# Side-chain changes in a minibinder for a DUF4325 protein

The target was a DUF4325 domain-containing protein from Burkholderiales.

Target sequence: MVNIHIKDLVPSASSYADGEVIFKLISEKVAAGEDVVVSFKEIPATPSAFINSAFVRLLEVTSIQNIQQHLKIVDSTKFINDLIKSRLLFASTRH

Starting minibinder: SKFSKLARALMKAIRVAEKSKNPELKKAAKKFRKKFKSIDFDDDESEESKKTAKEILSFMMKIIKKAATAKDKKAQRRYLRKLRQLALLEKLFN

Co-folded model of the target and the binder:
Amino acid sequence: MVNIHIKDLVPSASSYADGEVIFKLISEKVAAGEDVVVSFKEIPATPSAFINSAFVRLLEVTSIQNIQQHLKIVDSTKFINDLIKSRLLFASTRH
Amino acid sequence: SKFSKLARALMKAIRVAEKSKNPELKKAAKKFRKKFKSIDFDDDESEESKKTAKEILSFMMKIIKKAATAKDKKAQRRYLRKLRQLALLEKLFN
């Protein structure tokens, strides 16, 4: 099990490039079925660009089922949870 | 409010889906009915958070309605796959 604290790695969590840092750390682990916990502690909000590159991009390399089974988001605000849900929903149901 | 109108429309679509002959659709509809907590925004919500939640609810309603009224098995399977994806998204945070 891997624990990622976003604040320690990309303190502003504000750009597509910031999200790519997170994606590179978690993508292969989640795709291989290793459990990953990502914490939004001390990050009350983040833009869609960050969510898209960090989490939505996982759909390029693995299934939503595998993401649900092996990725957990913790310490996040309701706003961040809804944003992640919205972006994954739109990406996964396009068409 | 606009939000409660949308929530009522979603519940109506869920009730229609619960009457479907398709067992997977009936099961999904019951699950969504039980997990329908996004109506409860009113205490600590920013306007941006409310907007995002409304987008999710509107999309859920559209997919449930299409699955419940699909005219053939191929179309219904497509919409059921989308409903399974919606259910999985909630698991990220539970």

Every structure and outcome here came from computational prediction, and none from an assay.

1. The binder with N94Q was predicted to bind more avidly than the starting sequence, and it became the parent sequence. The starting design had no reliable placement on the target, whereas the mutant docked with its terminal Q94 against target V74. Glutamine's extra methylene may have helped it reach that nonpolar side chain.

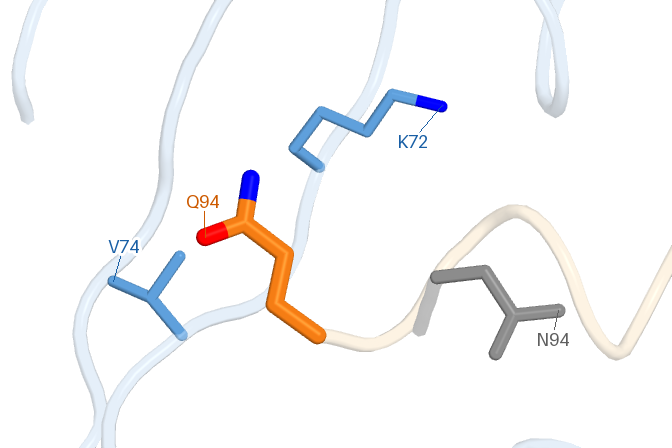
N94Q beside target K72 and V74, with the old side chain gray, the new one orange and target residues blue. In every panel, a dashed line is a polar contact in that particular model; the text goes by what most predictions agree on, which may be fewer bonds.

2. The A28L variant was an equivalent binder in the prediction, so the parent sequence stayed. Neither side chain at this position in binder helix 2 made lasting contact with the target. Elsewhere, a hydrogen bond from binder E55 to target S86 disappeared without evident cost.

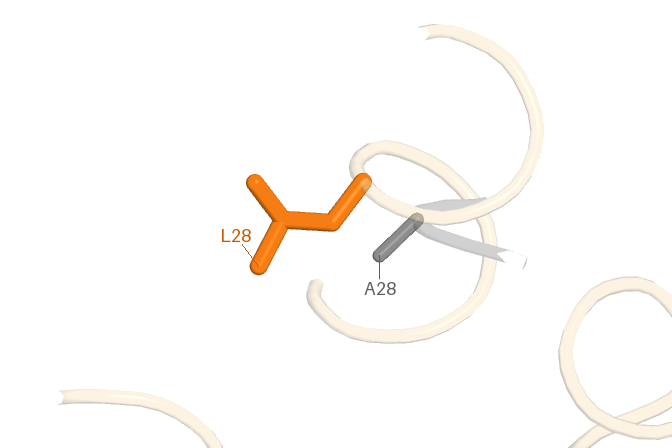
A28L, with no target residue near enough to draw.

3. The binder bearing F93I was modelled as engaging the target far less tightly than the parent sequence. F93 had nestled among target I73, N81, I84 and K85, and the mutant could not be placed reliably. Isoleucine is also hydrophobic, so the site probably needed the ring's size and flat shape.

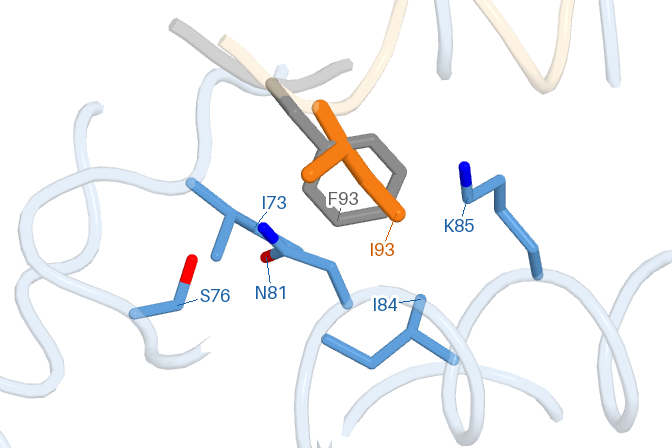
F93I among target I73, N81, I84 and K85.

4. With I56M/L92R, the binder was expected to bind less avidly than the parent sequence. Binder I56 had rested against target D82 and S86, while L92 had met target I67, Q68 and L71 and shared a backbone hydrogen bond with I73. The mutant's docking was uncertain. Arginine may have suited those largely nonpolar neighbours poorly, but the two changes could not be separated.

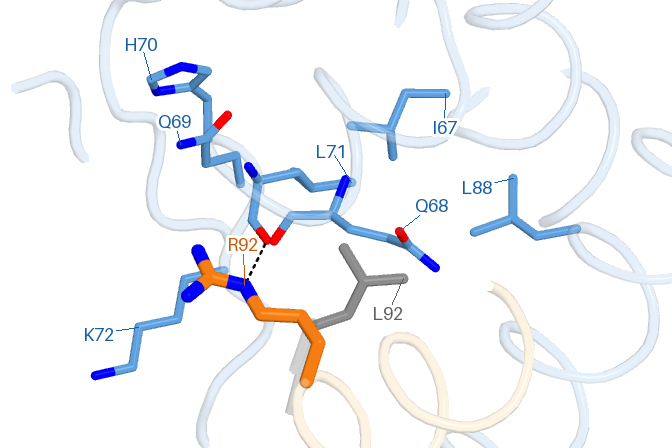
L92R near target I67, Q68 and L71.

5. Set against the parent sequence, E45Y was a weaker predicted binder. E45, in a binder loop, had formed a salt bridge with target K78. Tyrosine has no negative charge to offer, which may explain why no dependable complex emerged.

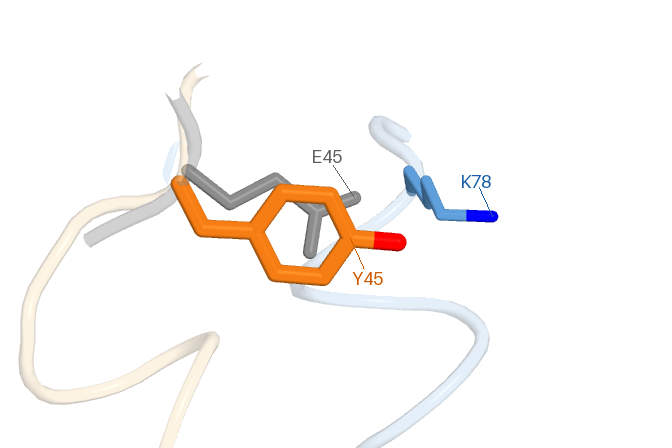
E45Y next to target K78.

6. The K91Y mutant was computed to hold the target less tightly than the parent sequence. Binder K91 had hydrogen-bonded through its backbone to target K72, and with tyrosine the binder's position became uncertain. Tyrosine has the same backbone groups, so that contact did not explain the loss.

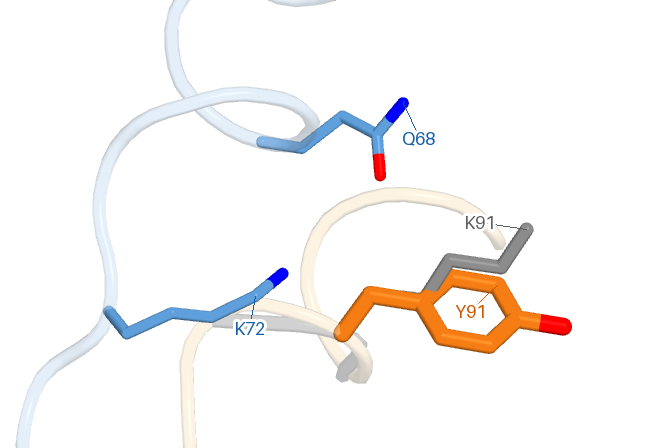
K91Y near target Q68 and K72.

7. E90S gave far less avid predicted binding than the parent sequence. Binder E90 had lain against target K85 and formed a salt bridge with it, and the mutant found no clear binding position. Short, neutral serine could presumably replace neither the reach nor the charge.

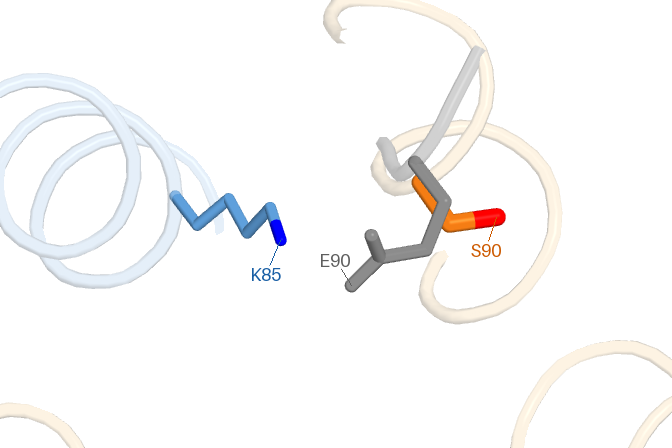
E90S next to target K85.

8. The K91V variant was modelled as a weaker binder than the parent sequence. As with tyrosine, the complex containing the backbone bond to target K72 gave way to an uncertain one. Both replacements removed a positive charge and favor helices less than lysine does, so the cause may have been indirect.

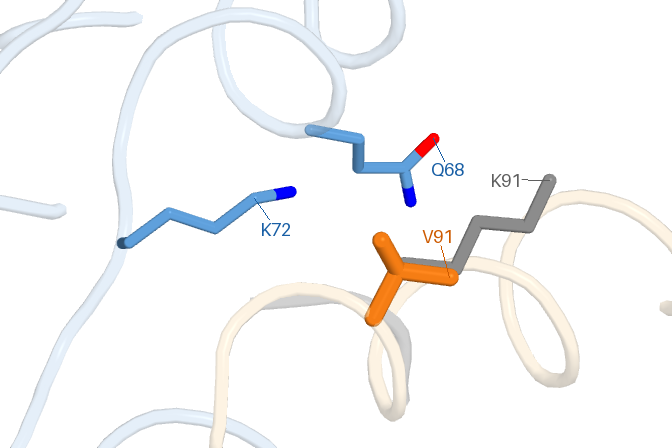
K91V near target Q68 and K72.

9. The binder carrying E48V/K82M was predicted to engage the target far less tightly than the parent sequence. Binder E48 had leaned on target F79, and binder K82 had only grazed target T93. Exchanging both charged residues for hydrophobic ones left no reliable docking, and neither change could be blamed alone.

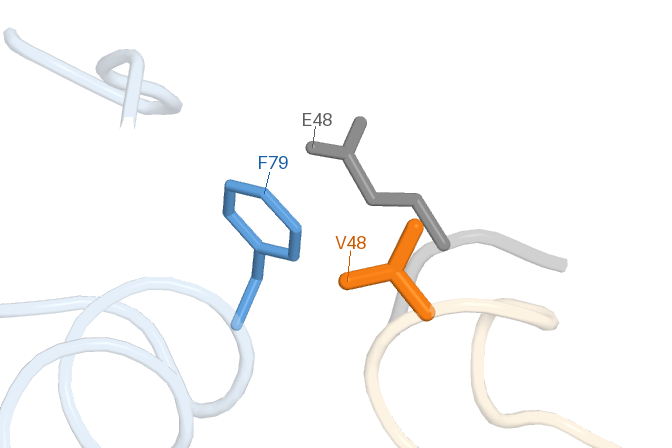
E48V next to target F79.

10. With L89G, computed binding was far less avid than for the parent sequence. Binder L89 had fitted among the target's I64, K85, L88 and L89, and the mutant had no convincing placement. Glycine probably emptied this mostly hydrophobic site and may also have loosened binder helix 4.

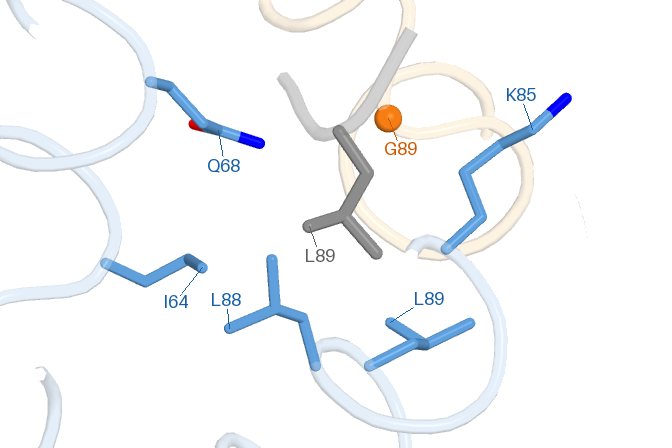
L89G among target I64, Q68, K85, L88 and L89.

11. The I56L variant was a stronger predicted binder than the parent sequence and replaced it. Where isoleucine had touched target D82 and S86, leucine touched D82 and K85. Binder T52 gained contact with target F79, while binder E55 lost its hydrogen bond to S86. Leucine's different branching may have seated helix 3 better.

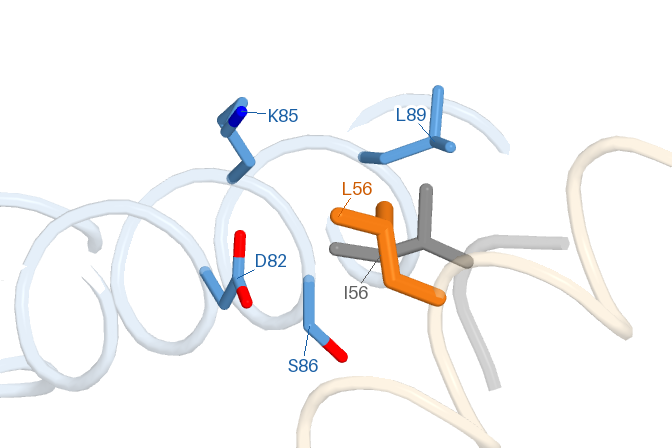
I56L beside target D82, K85, S86 and L89.

12. The D44W/Q94W mutant was expected to grip the target far less tightly than the parent sequence. Binder D44 had made no persistent contact, while Q94 had touched target V74 and paired backbones with target I73. The mutant could not be docked with confidence. A bulky ring may have disturbed that pairing, though D44W could also have contributed.

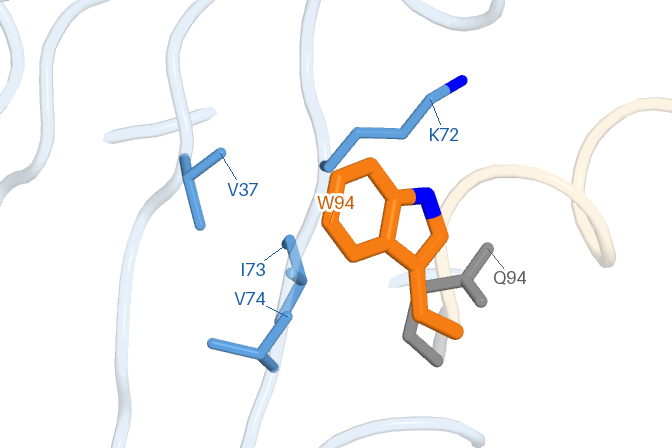
Q94W near target K72, I73 and V74.

13. The binder with S49A/L92N was predicted to bind more avidly than the parent sequence, and both changes were carried forward. A49 touched target F79 as serine had, with a nonpolar, helix-favoring side chain. N92 merely brushed target Q68, giving up leucine's contacts with I67 and L71 and its backbone bond to I73. Binder Q85 and F93 gained backbone hydrogen bonds to target Q68 and K85 respectively, and binder L89 traded target I64 and K85 for Q68. This suggested that helix 4 had resettled, though neither change was tested alone.

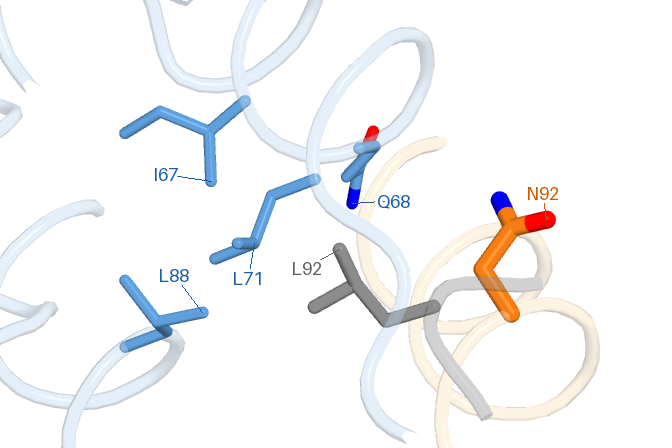
L92N near target I67, Q68, L71 and L88.

14. In the prediction, E48K/F93M was a far weaker binder than the parent sequence. Binder E48 had touched target F79, while F93 had sat among target Q68, I73, I84, K85 and L88. No reliable complex remained. The result agreed with a need for the ring at 93, but the charge reversal at 48, near target K78, may also have mattered.

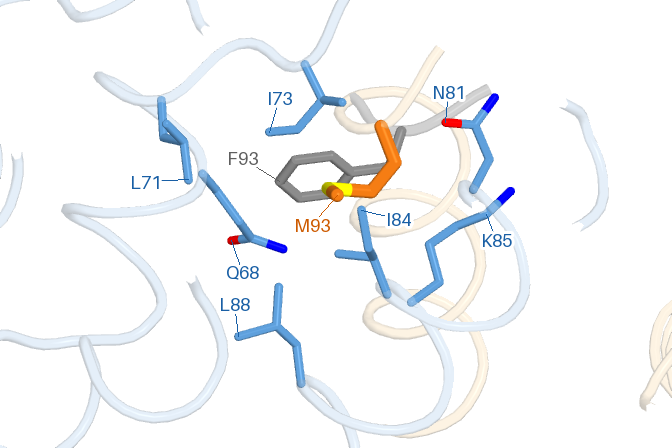
F93M among target Q68, I73, I84, K85 and L88.

15. The binder bearing N92F was computed to engage the target far less tightly than the parent sequence. Asparagine had only skimmed target Q68, whereas phenylalanine reached I67, Q68, L71, I73, I84 and L88. However, binder Q85 lost its contact with target I64 and its backbone bond to Q68, and binder L89 also left Q68. The ring probably won its contacts by shifting helix 4 out of a better position.

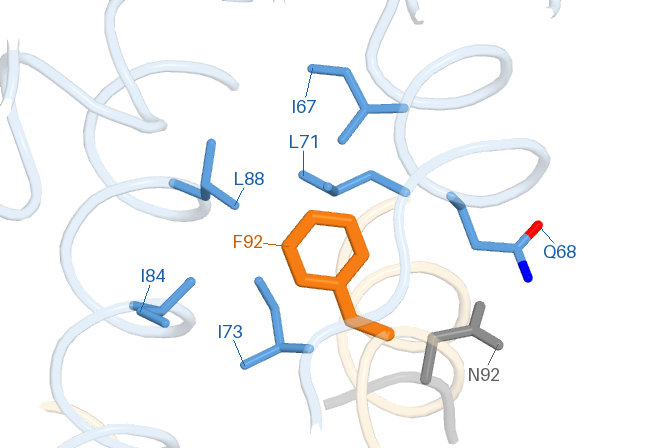
N92F among target I67, Q68, L71, I73, I84 and L88.

16. With Q85V/L88Q, predicted binding was more avid than for the parent sequence, and this mutant became the new parent. Binder V85 kept the contact with target I64 and the backbone bond to Q68, and added target T93. Binder Q88 lay against target Q68 as leucine had. Elsewhere, binder L86 gained target L89, and binder F93 lost target L88. A compact nonpolar group by I64 and an amide by Q68 plausibly matched their neighbours, but the credit belonged to the pair.

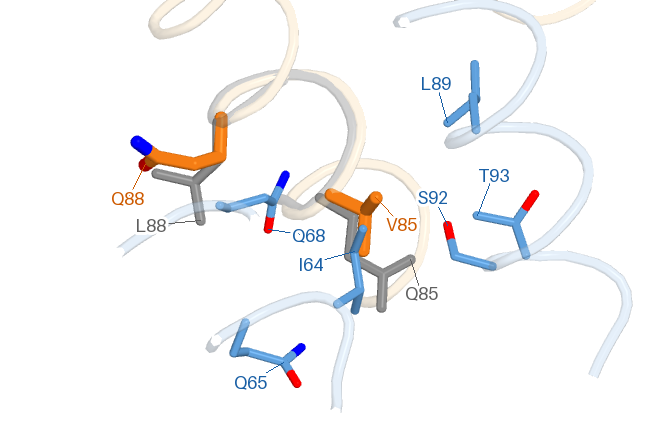
Q85V/L88Q near target I64, Q65, Q68 and T93.

17. The V85Y variant was modelled as a far weaker binder than the parent sequence. Tyrosine kept target I64 and the backbone bond to Q68 and added a hydrogen bond to Q65, but lost T93. Binder N92 gained hydrogen bonds to the target backbone, while binder L89 lost target Q68 and L88, and F93 lost its backbone bond to target K85. Again, a large ring seemed to displace helix 4.

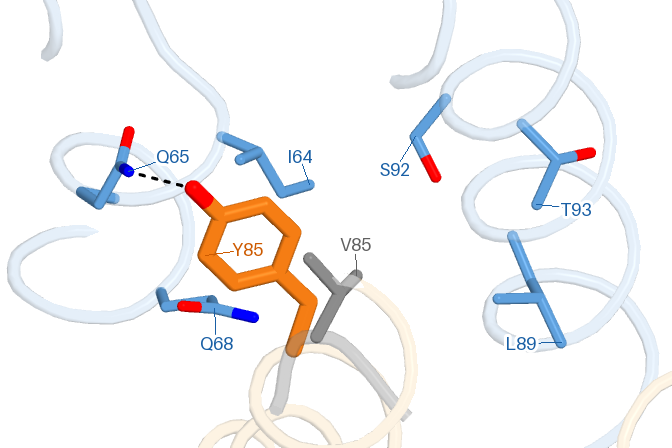
V85Y near target I64, Q65, Q68 and T93.

The best design overall was mutant 16, which carried S49A, I56L, Q85V, L88Q, L92N and N94Q. It had a confidently modelled interface and was predicted to bind far more strongly than the start.

Final sequence: SKFSKLARALMKAIRVAEKSKNPELKKAAKKFRKKFKSIDFDDDESEEAKKTAKELLSFMMKIIKKAATAKDKKAQRRYLRKLRVLAQLEKNFQ

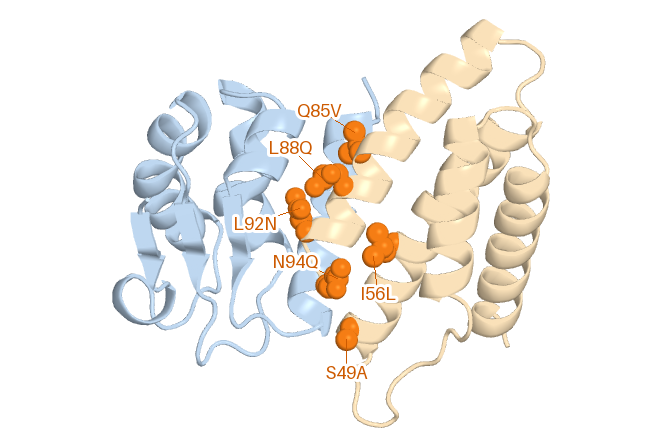
The final complex, with the target pale blue, the binder pale orange and the changed side chains as orange spheres.

The predictions favored a binder with hydrophobic anchors flanked by acidic residues. Binder F93 supplied an aromatic ring against target I73, I84 and K85, and binder L89 supplied an aliphatic side chain against target L88 and L89. Binder E45 and E90 paired with target K78 and K85, and the final model added a salt bridge from binder E55 to target R87. Along helix 3, leucine was preferred to isoleucine at 56, while E48, A49 and T52 covered target F79. Binder F59 and I63, never varied, met target L89.

Near target I64 and Q68, the predictions favored compact valine at binder position 85 and amides at 88 and 92, although each arrived in a paired change. They also favored keeping K91 and Q94. The changes to avoid were removing the charge at 45 or 90, stripping the side chain at 89, replacing the ring at 93, and placing aromatic rings at 85 or 92, where extra local contacts came with much weaker predicted binding.